Engineer: The target is a nuclear transport factor 2 family protein from Rhabdothermincola, possibly a single domain of it, and the binder is a nanobody of 124 residues.

Target sequence: MSGPDALARRAAQRYVDAVNDADGERLLALFDEHATLLHPTGRYEGHASIRRFYEEIVFAGRARLRPGRLVAEDRTAMLEFFATSPLADADAAPLRTLDVFTVDGNGAITELVVYYL

Starting nanobody: QVQLQESGGGLVQTGGSLRLSCKASGRTSSLIYMAWSRQAPGKQREFVASINMIFGITYYSGSVKGRFTVSRDNAKETVYLQMNDLKPEDSAVYYCAATTGIGGRENVEDYDYWGRGTQVTVSS

A model of the two together, with the target as the first chain:
């Protein structure tokens, strides 16, 4: 399948891979320079703000993403996942999220919205 | 706009245990860290423990590591400090703190919201 939904689906897949590989350069390269991350903890605009969020929270936390359902249409992909950390206490509940990716015509993420479930 | 309320302080014998609670109200989903600090008379306020509210990752000062455990409820509105094997030097006012800033963790200067504290006194 070719077209804008394939671009969005691939961006979501590459996002999960980059986070699980703890590869900050590869992760940031997925985002447009002026992309926005809308997370329950705040709004992070542009590469500098997004980099700091992933470095200080996600990579410092050694996050591990287990993907679930991925649905893509047009330039939007919606991905369910559980996020855990090997650094968390044994009784810490996993974080369940729905991530909504919006991509441009080149497949770059222009907006990522994170919802807690 | 987060308000913090500590509870659970009191008098306990050396070697005993106490569990402190800190209830957060307001925009609690925006919190990145919640933390415990303490201040003994004539001493500077010092970091005790914190928890990353996103993943549940915990951080401890060296003086309490192995004896204290910070945790949270599933609703992410209450953070606990389980204090075991208490010693007289643990006597202090314990403060709850919270931040929406990325730079929390162990840095007490990065915390924006503070409770009024709860007294813990450890006797011989």
């Amino acid at each position: 399948m070719s077209g804008p939904d394939a671009l969005a689906r691939r961006a979501a897949q590459r996002y999960v891979d980059a986070v699980n590989d703890a590869d900050g350069e590869r992760l940031l390269a997925l985002f447009d320079e002026h992309a926005t991350l809308l997370h329950p903890t705040g709004r992070y605009e542009g590469h500098a703000s997004i980099r700091r969020f992933y470095e200080e929270i996600v990579f410092a936390g050694r996050a591990r993403l287990r993907p679930g359902r991925l649905v893509a249409e047009d330039r939007t992909a919606m991905l369910e996942f559980f996020a855990t950390s090997p650094l968390a206490d044994a009784d810490a509940a996993p974080l369940r999220t729905l991530d909504v990716f919006t991509v441009d015509g080149n497949g770059a993420i222009t907006e990522l919205v994170v919802y807690y479930l | 706009q987060v308000q913090l309320q500590e509870s659970g302080g009191g008098l306990v014998q050396t070697g005993g245990s106490l569990r402190l609670s800190c209830k957060a109200s307001g925009r609690t989903s925006s919190l990145i860290y919640m933390a415990w600090s303490r201040q003994a008379p004539g001493k500077q306020r010092e970091f005790v423990a914190s928890i990353n509210m996103i993943f549940g990752i915990t951080y401890y000062s060296g003086s309490v590591k192995g004896r204290f455990t910070v945790s949270r409820d599933n609703a992410k509105e209450t953070v606990y400090l389980q204090m075991n094997d208490l010693k007289p030097e643990d006597s202090a006012v314990y403060y709850c703190a919270a931040t929406t800033g990325i730079g929390g963790r162990e840095n007490v200067e990065d915390y924006d919201y503070w409770g009024r504290g709860t007294q813990v006194t450890v006797s011989s």

What does the site look like?

Analyst: It combines a helical stretch of the target, including Arg52, Phe53, Glu56 and Ile57, with loop residues such as Pro40, Thr41, Ala63, Ser85 and Leu87. All structures and outcomes here are model predictions, so experiments might show something different. Numbering is sequential along each chain and follows no antibody scheme.

Engineer: How does the starting nanobody sit there?

Analyst: From CDR1, its Ile32 rests on target Thr41 and its Tyr33 on target Ile57. CDR2 brings Ile54, Phe55 and the binder's own Ile57 against the target, while Thr58 hydrogen-bonds to target Asp89. From CDR3, Ile102 lies along the helical stretch. This is our first baseline, the best design so far, against which a mutation is judged.

Engineer: Would F55R, in CDR2, be preferred over the baseline for engaging the target?

Analyst: No, the baseline is predicted to bind far better. The binder's Phe55 sits against target Ile57, Val58, Ala63 and Ser85, a mostly nonpolar patch. With arginine, the nanobody cannot be placed with confidence. A charge is probably costly to bury where an aromatic ring lay.

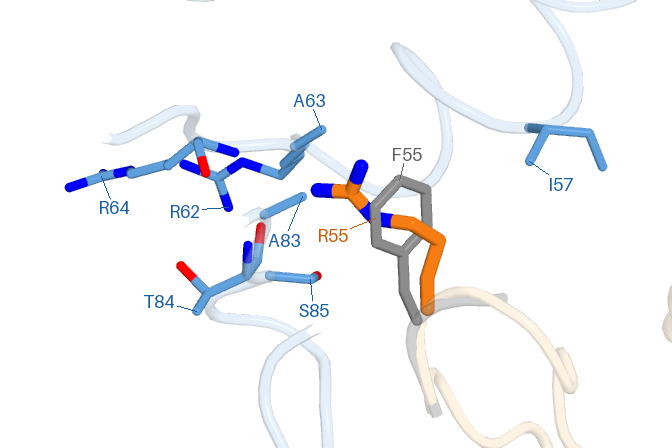
F55R, laid onto the earlier design's pose near target Ile57, Ala63 and Ser85, with the old side chain gray, the new one orange and target residues blue. Throughout, dashed lines are the polar contacts of just the one model drawn; the text counts only contacts that most of the models share.

Engineer: Up, down or flat: how does G56R, next door, affect binding?

Analyst: Down, in the prediction. The binder's Gly56 only grazes target Ala88 and Asp89, and the arginine design has no reliable pose. The nearby aspartate might look like a charge partner, but glycine may be supplying a tight turn or clearance that a long side chain cannot.

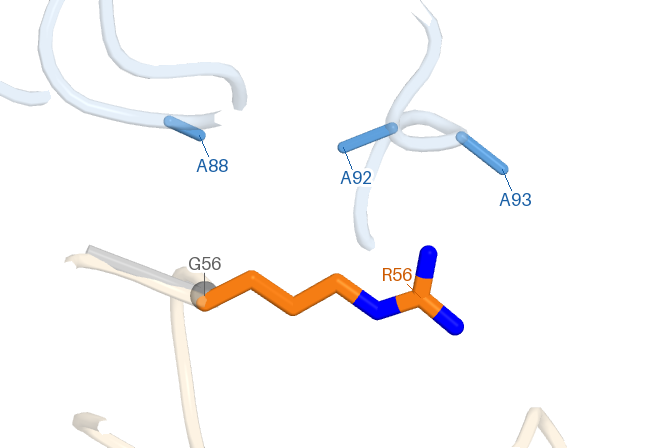
G56R, with target Ala88, Ala92 and Ala93.

Engineer: Is the binder's I57L, also in CDR2, a gain-of-affinity mutation?

Analyst: No, it reduces predicted affinity. The isoleucine nestles against target Gly61, Ser85 and Leu87, whereas leucine leaves the binding arrangement uncertain. The two have the same size and similar hydrophobicity, so the fit may depend on isoleucine branching closer to the backbone.

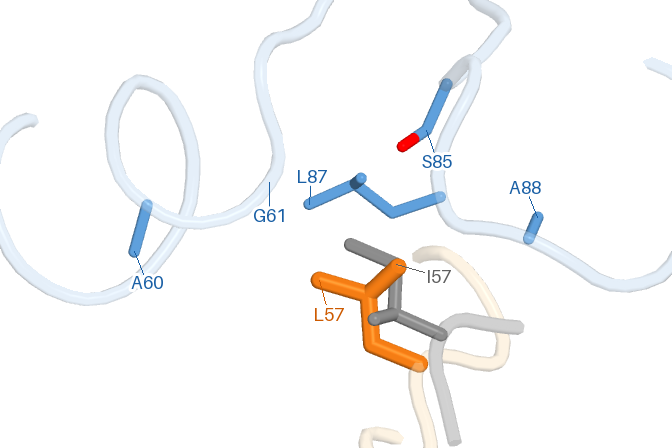
Binder I57L, with target Gly61, Ser85 and Leu87.

Engineer: Would R105Y, in CDR3, be favored over the baseline?

Analyst: No, neither is predicted to bind better. The binder's Arg105 just brushes target Ala60, and tyrosine makes no lasting contact. Elsewhere, binder Tyr33 and the backbone of Gly103 gain hydrogen bonds to target Glu56, but these bring no net benefit. The baseline is still the starting design.

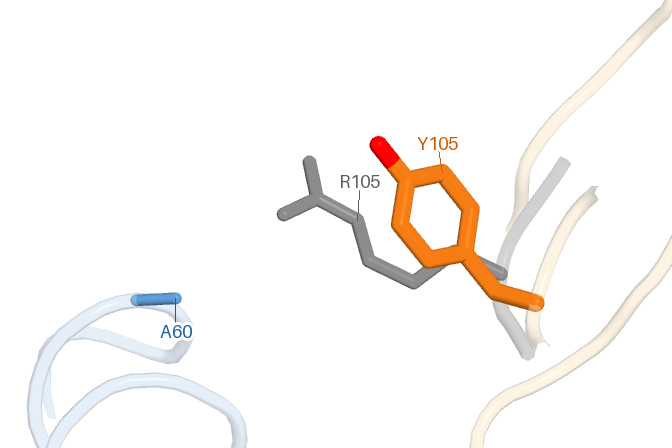
R105Y, with target Ala60.

Engineer: Does S29W, in CDR1, send binding up, down or leave it flat?

Analyst: Up, by the prediction. The binder's Ser29 lightly touches target Pro40 and Thr41. Tryptophan keeps those touches and also reaches target Tyr116. The contacts remain slight, but a larger hydrophobic side chain plausibly covers proline and tyrosine surfaces that serine leaves exposed. S29W joins the baseline.

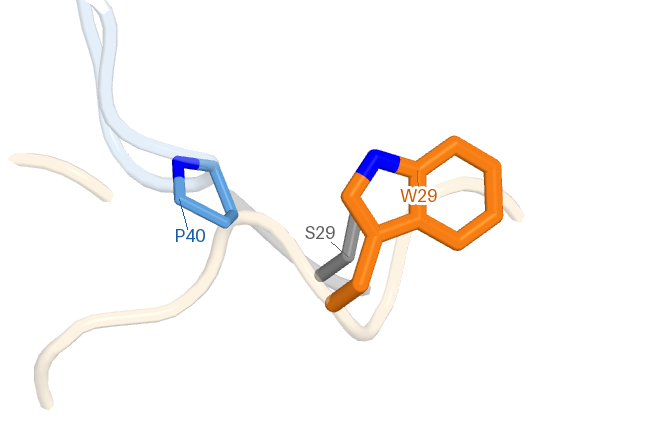
S29W, with target Pro40.

Engineer: Does G103D, in CDR3, gain affinity?

Analyst: Yes, predicted affinity improves. The binder's Gly103 has only a glancing contact with target Arg52, while aspartate forms a salt bridge with it. Pairing opposite charges is the likely source of the gain. The baseline now carries S29W and G103D.

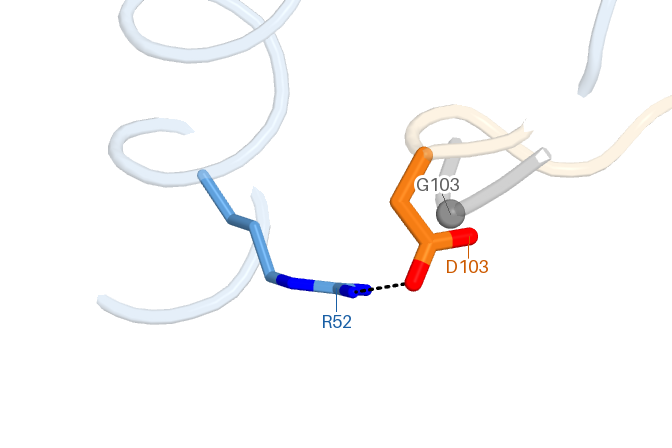
G103D, with target Arg52.

Engineer: Would F55H be preferred over that baseline?

Analyst: No, the baseline is expected to bind far better. Here the binder's Phe55 contacts target Ile57, Ala63, Ala83 and Ser85. Histidine keeps only Ile57 of those and picks up Gly61. Its neighbors suffer too: binder Ile54 loses target Thr41, binder Ile57 loses target Gly61 and Ser85, and binder Asp103 ends up near the like charge of target Glu56. A smaller, more polar ring seems unable to keep the loop seated.

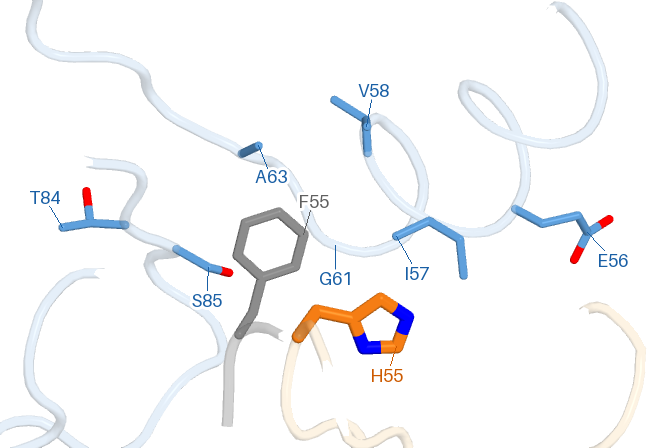
F55H, with target Glu56, Ile57, Gly61, Ala63 and Ser85.

Engineer: Up, down or flat for S30G, in CDR1?

Analyst: Predicted binding goes down, and by a lot. Serine and glycine both skim target Pro40 and Thr41, so the direct contacts do not explain it. Binder Ile54 does lose its packing against target Thr41. Perhaps glycine loosens CDR1 and indirectly disturbs the neighboring loop.

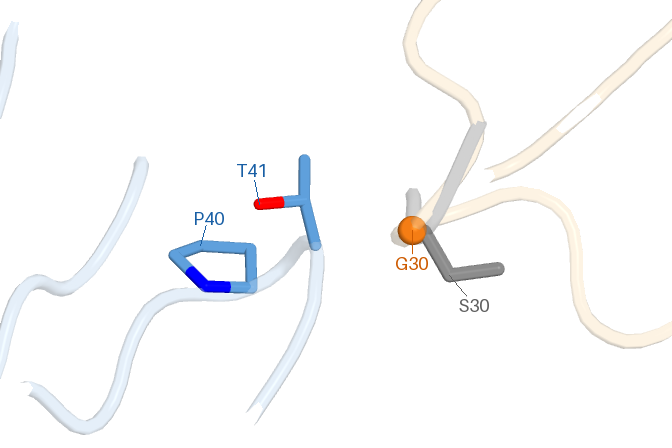
S30G, with target Pro40 and Thr41.

Engineer: Is F55S a gain-of-affinity mutation?

Analyst: No, it sharply reduces computed affinity. The ring that lay against target Ile57, Ala63, Ala83 and Ser85 is gone, and no dependable pose emerges. Serine is small and polar, so it presumably leaves that patch unfilled.

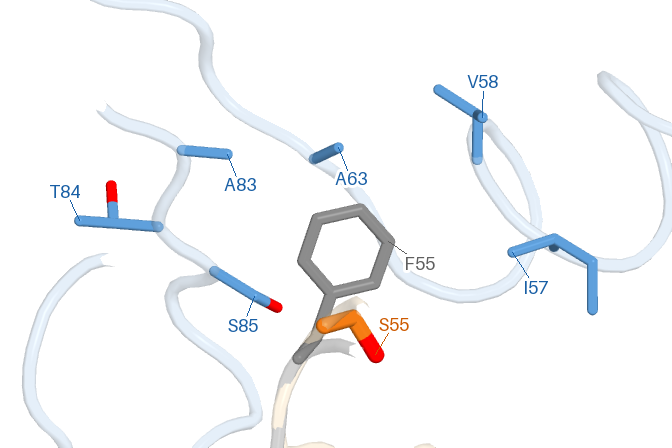
F55S, with target Ile57, Ala63, Ala83 and Ser85.

Engineer: Would F55K engage the target better than the baseline?

Analyst: No, the baseline is modelled as far better. Lysine gives up the same phenylalanine contacts, and its complex is too uncertain to read. It has a long hydrocarbon stem, but ends in a charge and offers no flat face. Arginine, histidine, serine and lysine together suggest that this spot needs bulk that is also nonpolar.

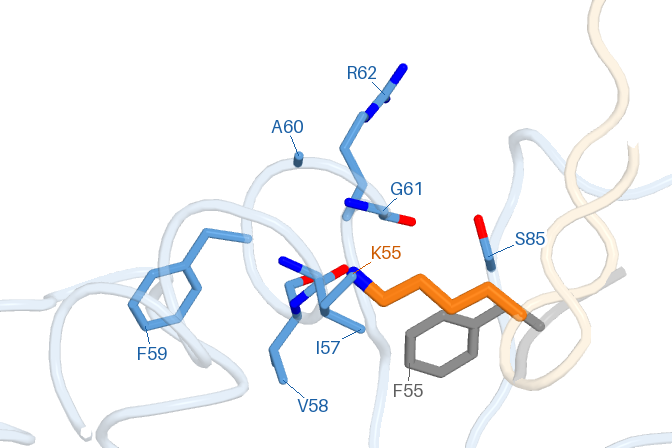
F55K, laid onto the earlier design's pose, with target Ile57, Val58, Gly61 and Ser85.

Engineer: Which way does N52Y, in CDR2, move binding?

Analyst: Steeply down, in the prediction. The binder's Asn52 makes only marginal contact with target Ile57, and the tyrosine design finds no convincing pose. So little contact cannot account for the loss. Asparagine may support the shape of CDR2, or a ring may simply be too bulky there.

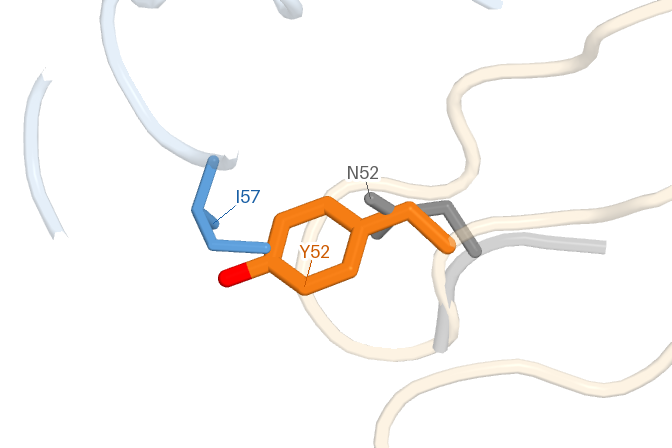
N52Y, with target Ile57.

Engineer: Does I54K, in the same loop, improve affinity?

Analyst: No, predicted affinity falls a long way. The binder's Ile54 presses against target Thr41, and with lysine the docking becomes unreliable. The likely problem is trading a compact hydrophobic side chain for a flexible, charged one that prefers water.

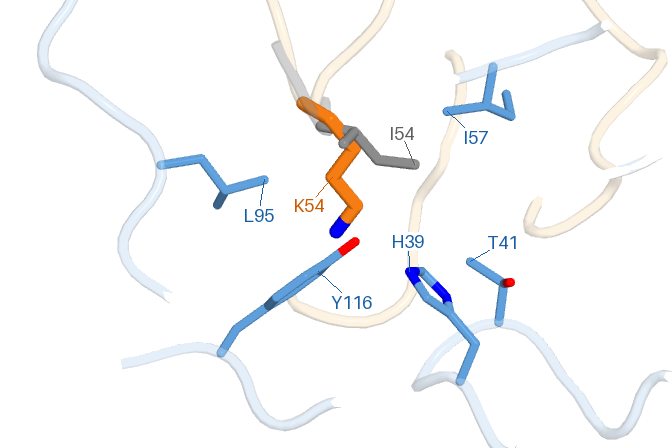
I54K, with target His39, Thr41, Ile57, Leu95 and Tyr116.

Engineer: Would I102L, in CDR3, be preferred over the baseline?

Analyst: Yes, it is predicted to bind better. In the baseline, the binder's Ile102 lies against target Arg52, Phe53, Glu56 and Ile57. Leucine holds all four and adds Tyr44. Branching farther from the backbone may suit this surface, although isoleucine also reaches Tyr44 in the starting design, so that contact may not be the whole reason. I102L is carried forward with S29W and G103D.

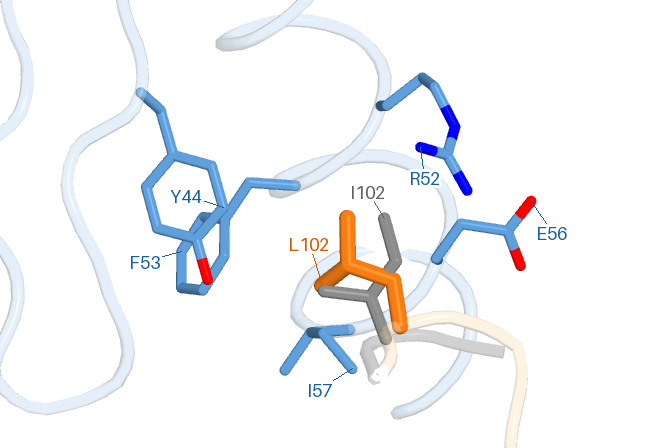
I102L, with target Tyr44, Arg52, Phe53, Glu56 and Ile57.

Engineer: Up, down or flat for W29M?

Analyst: Flat, as predicted against the new baseline. The binder's Trp29 now leans on target Pro40, while methionine leans on target Tyr116. One hydrophobic contact appears to compensate for the other, and tryptophan stays.

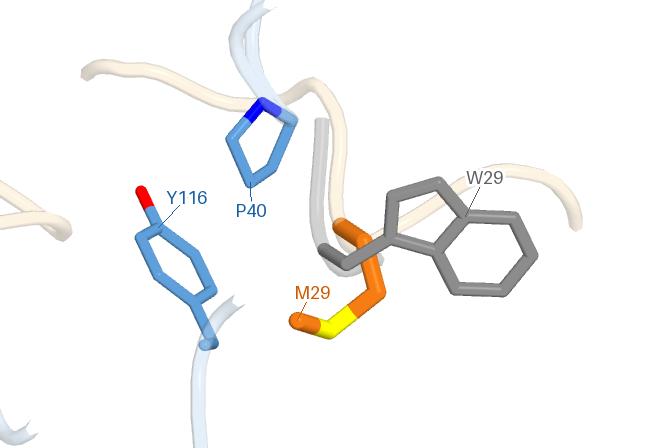
W29M, with target Pro40 and Tyr116.

Engineer: Is W29L a gain-of-affinity mutation?

Analyst: No, predicted affinity is about unchanged. Leucine also exchanges target Pro40 for Tyr116. That suggests the position benefits from a sizable hydrophobic side chain without needing an aromatic one. The baseline keeps Trp29.

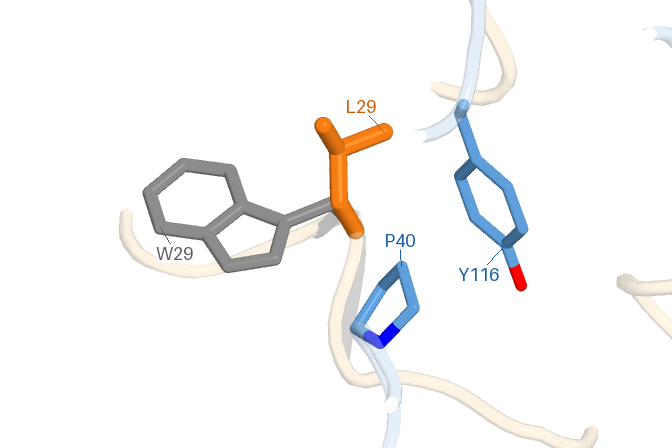
W29L, with target Pro40 and Tyr116.

Engineer: Would L31V, in CDR1, be favored over the baseline?

Analyst: No, the baseline is expected to bind better. Leucine and valine each make only faint contact with target Thr41, so the contacts offer no explanation. The shorter, differently branched valine might alter how CDR1 sits against the rest of the nanobody.

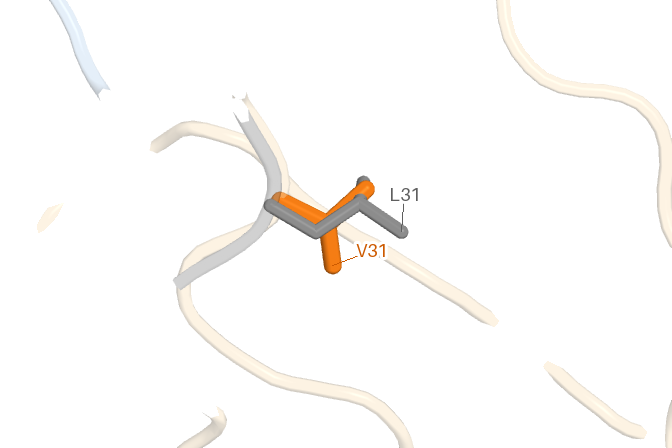
L31V, with no target residue close enough to be drawn.

Engineer: And N52H: up, down or flat?

Analyst: Far down, by the prediction. In this baseline the binder's Asn52 has no persistent contact with the target, yet histidine leaves the nanobody without a trustworthy pose. As with tyrosine, I would suspect that a ring crowds or reshapes CDR2, though the contacts cannot establish that.

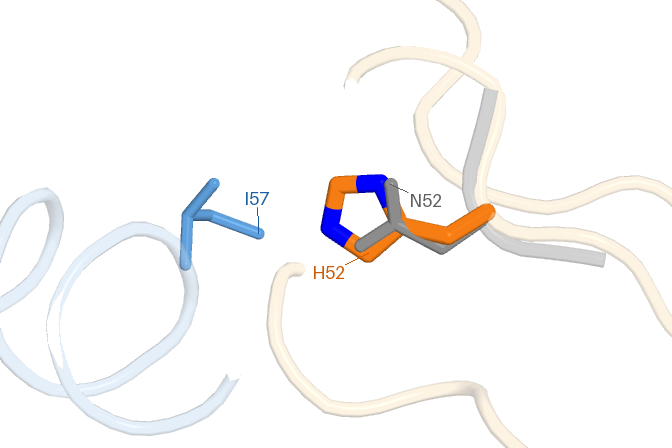
N52H, with target Ile57.

Engineer: Which design is best overall?

Analyst: The one with S29W, G103D and I102L. It is predicted to bind far better than the starting nanobody, and its interface is modelled with confidence.

Final sequence: QVQLQESGGGLVQTGGSLRLSCKASGRTWSLIYMAWSRQAPGKQREFVASINMIFGITYYSGSVKGRFTVSRDNAKETVYLQMNDLKPEDSAVYYCAATTGLDGRENVEDYDYWGRGTQVTVSS

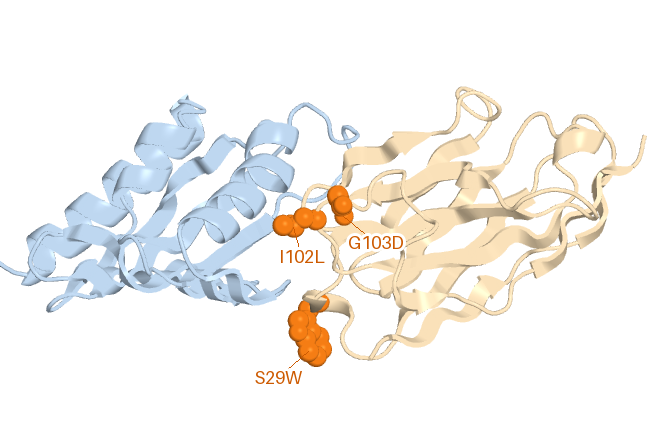
The whole final complex, with the target pale blue, the binder pale orange and the side chains that differ from the start as orange spheres.

Engineer: So what does this target want from a binder?

Analyst: The predictions favor a largely hydrophobic interface centered on CDR2. The binder's Phe55 covers target Ile57, Ala63, Ala83 and Ser85, and every polar or charged replacement tried fares far worse. Beside it, binder Ile54 meets target Thr41 and Ile57 and is favored over lysine. Binder Ile57 meets target Gly61, Ser85, Leu87 and Ala88 and is favored even over leucine.

In CDR3, the predictions favor leucine at 102, against target Tyr44 and the helical stretch, and aspartate at 103, opposite target Arg52. In CDR1, Ile32 stays on target Thr41, and position 29 suits a sizable hydrophobic residue near target Pro40 or Tyr116, with tryptophan, methionine and leucine about equal.

They disfavor positive charges at binder positions 54 to 56, rings at 52, glycine at 30 and valine at 31. The binder's Ser30, Leu31, Asn52 and Gly56 hardly contact the target, yet the predictions favor keeping them, possibly because they hold the contacting loops in shape.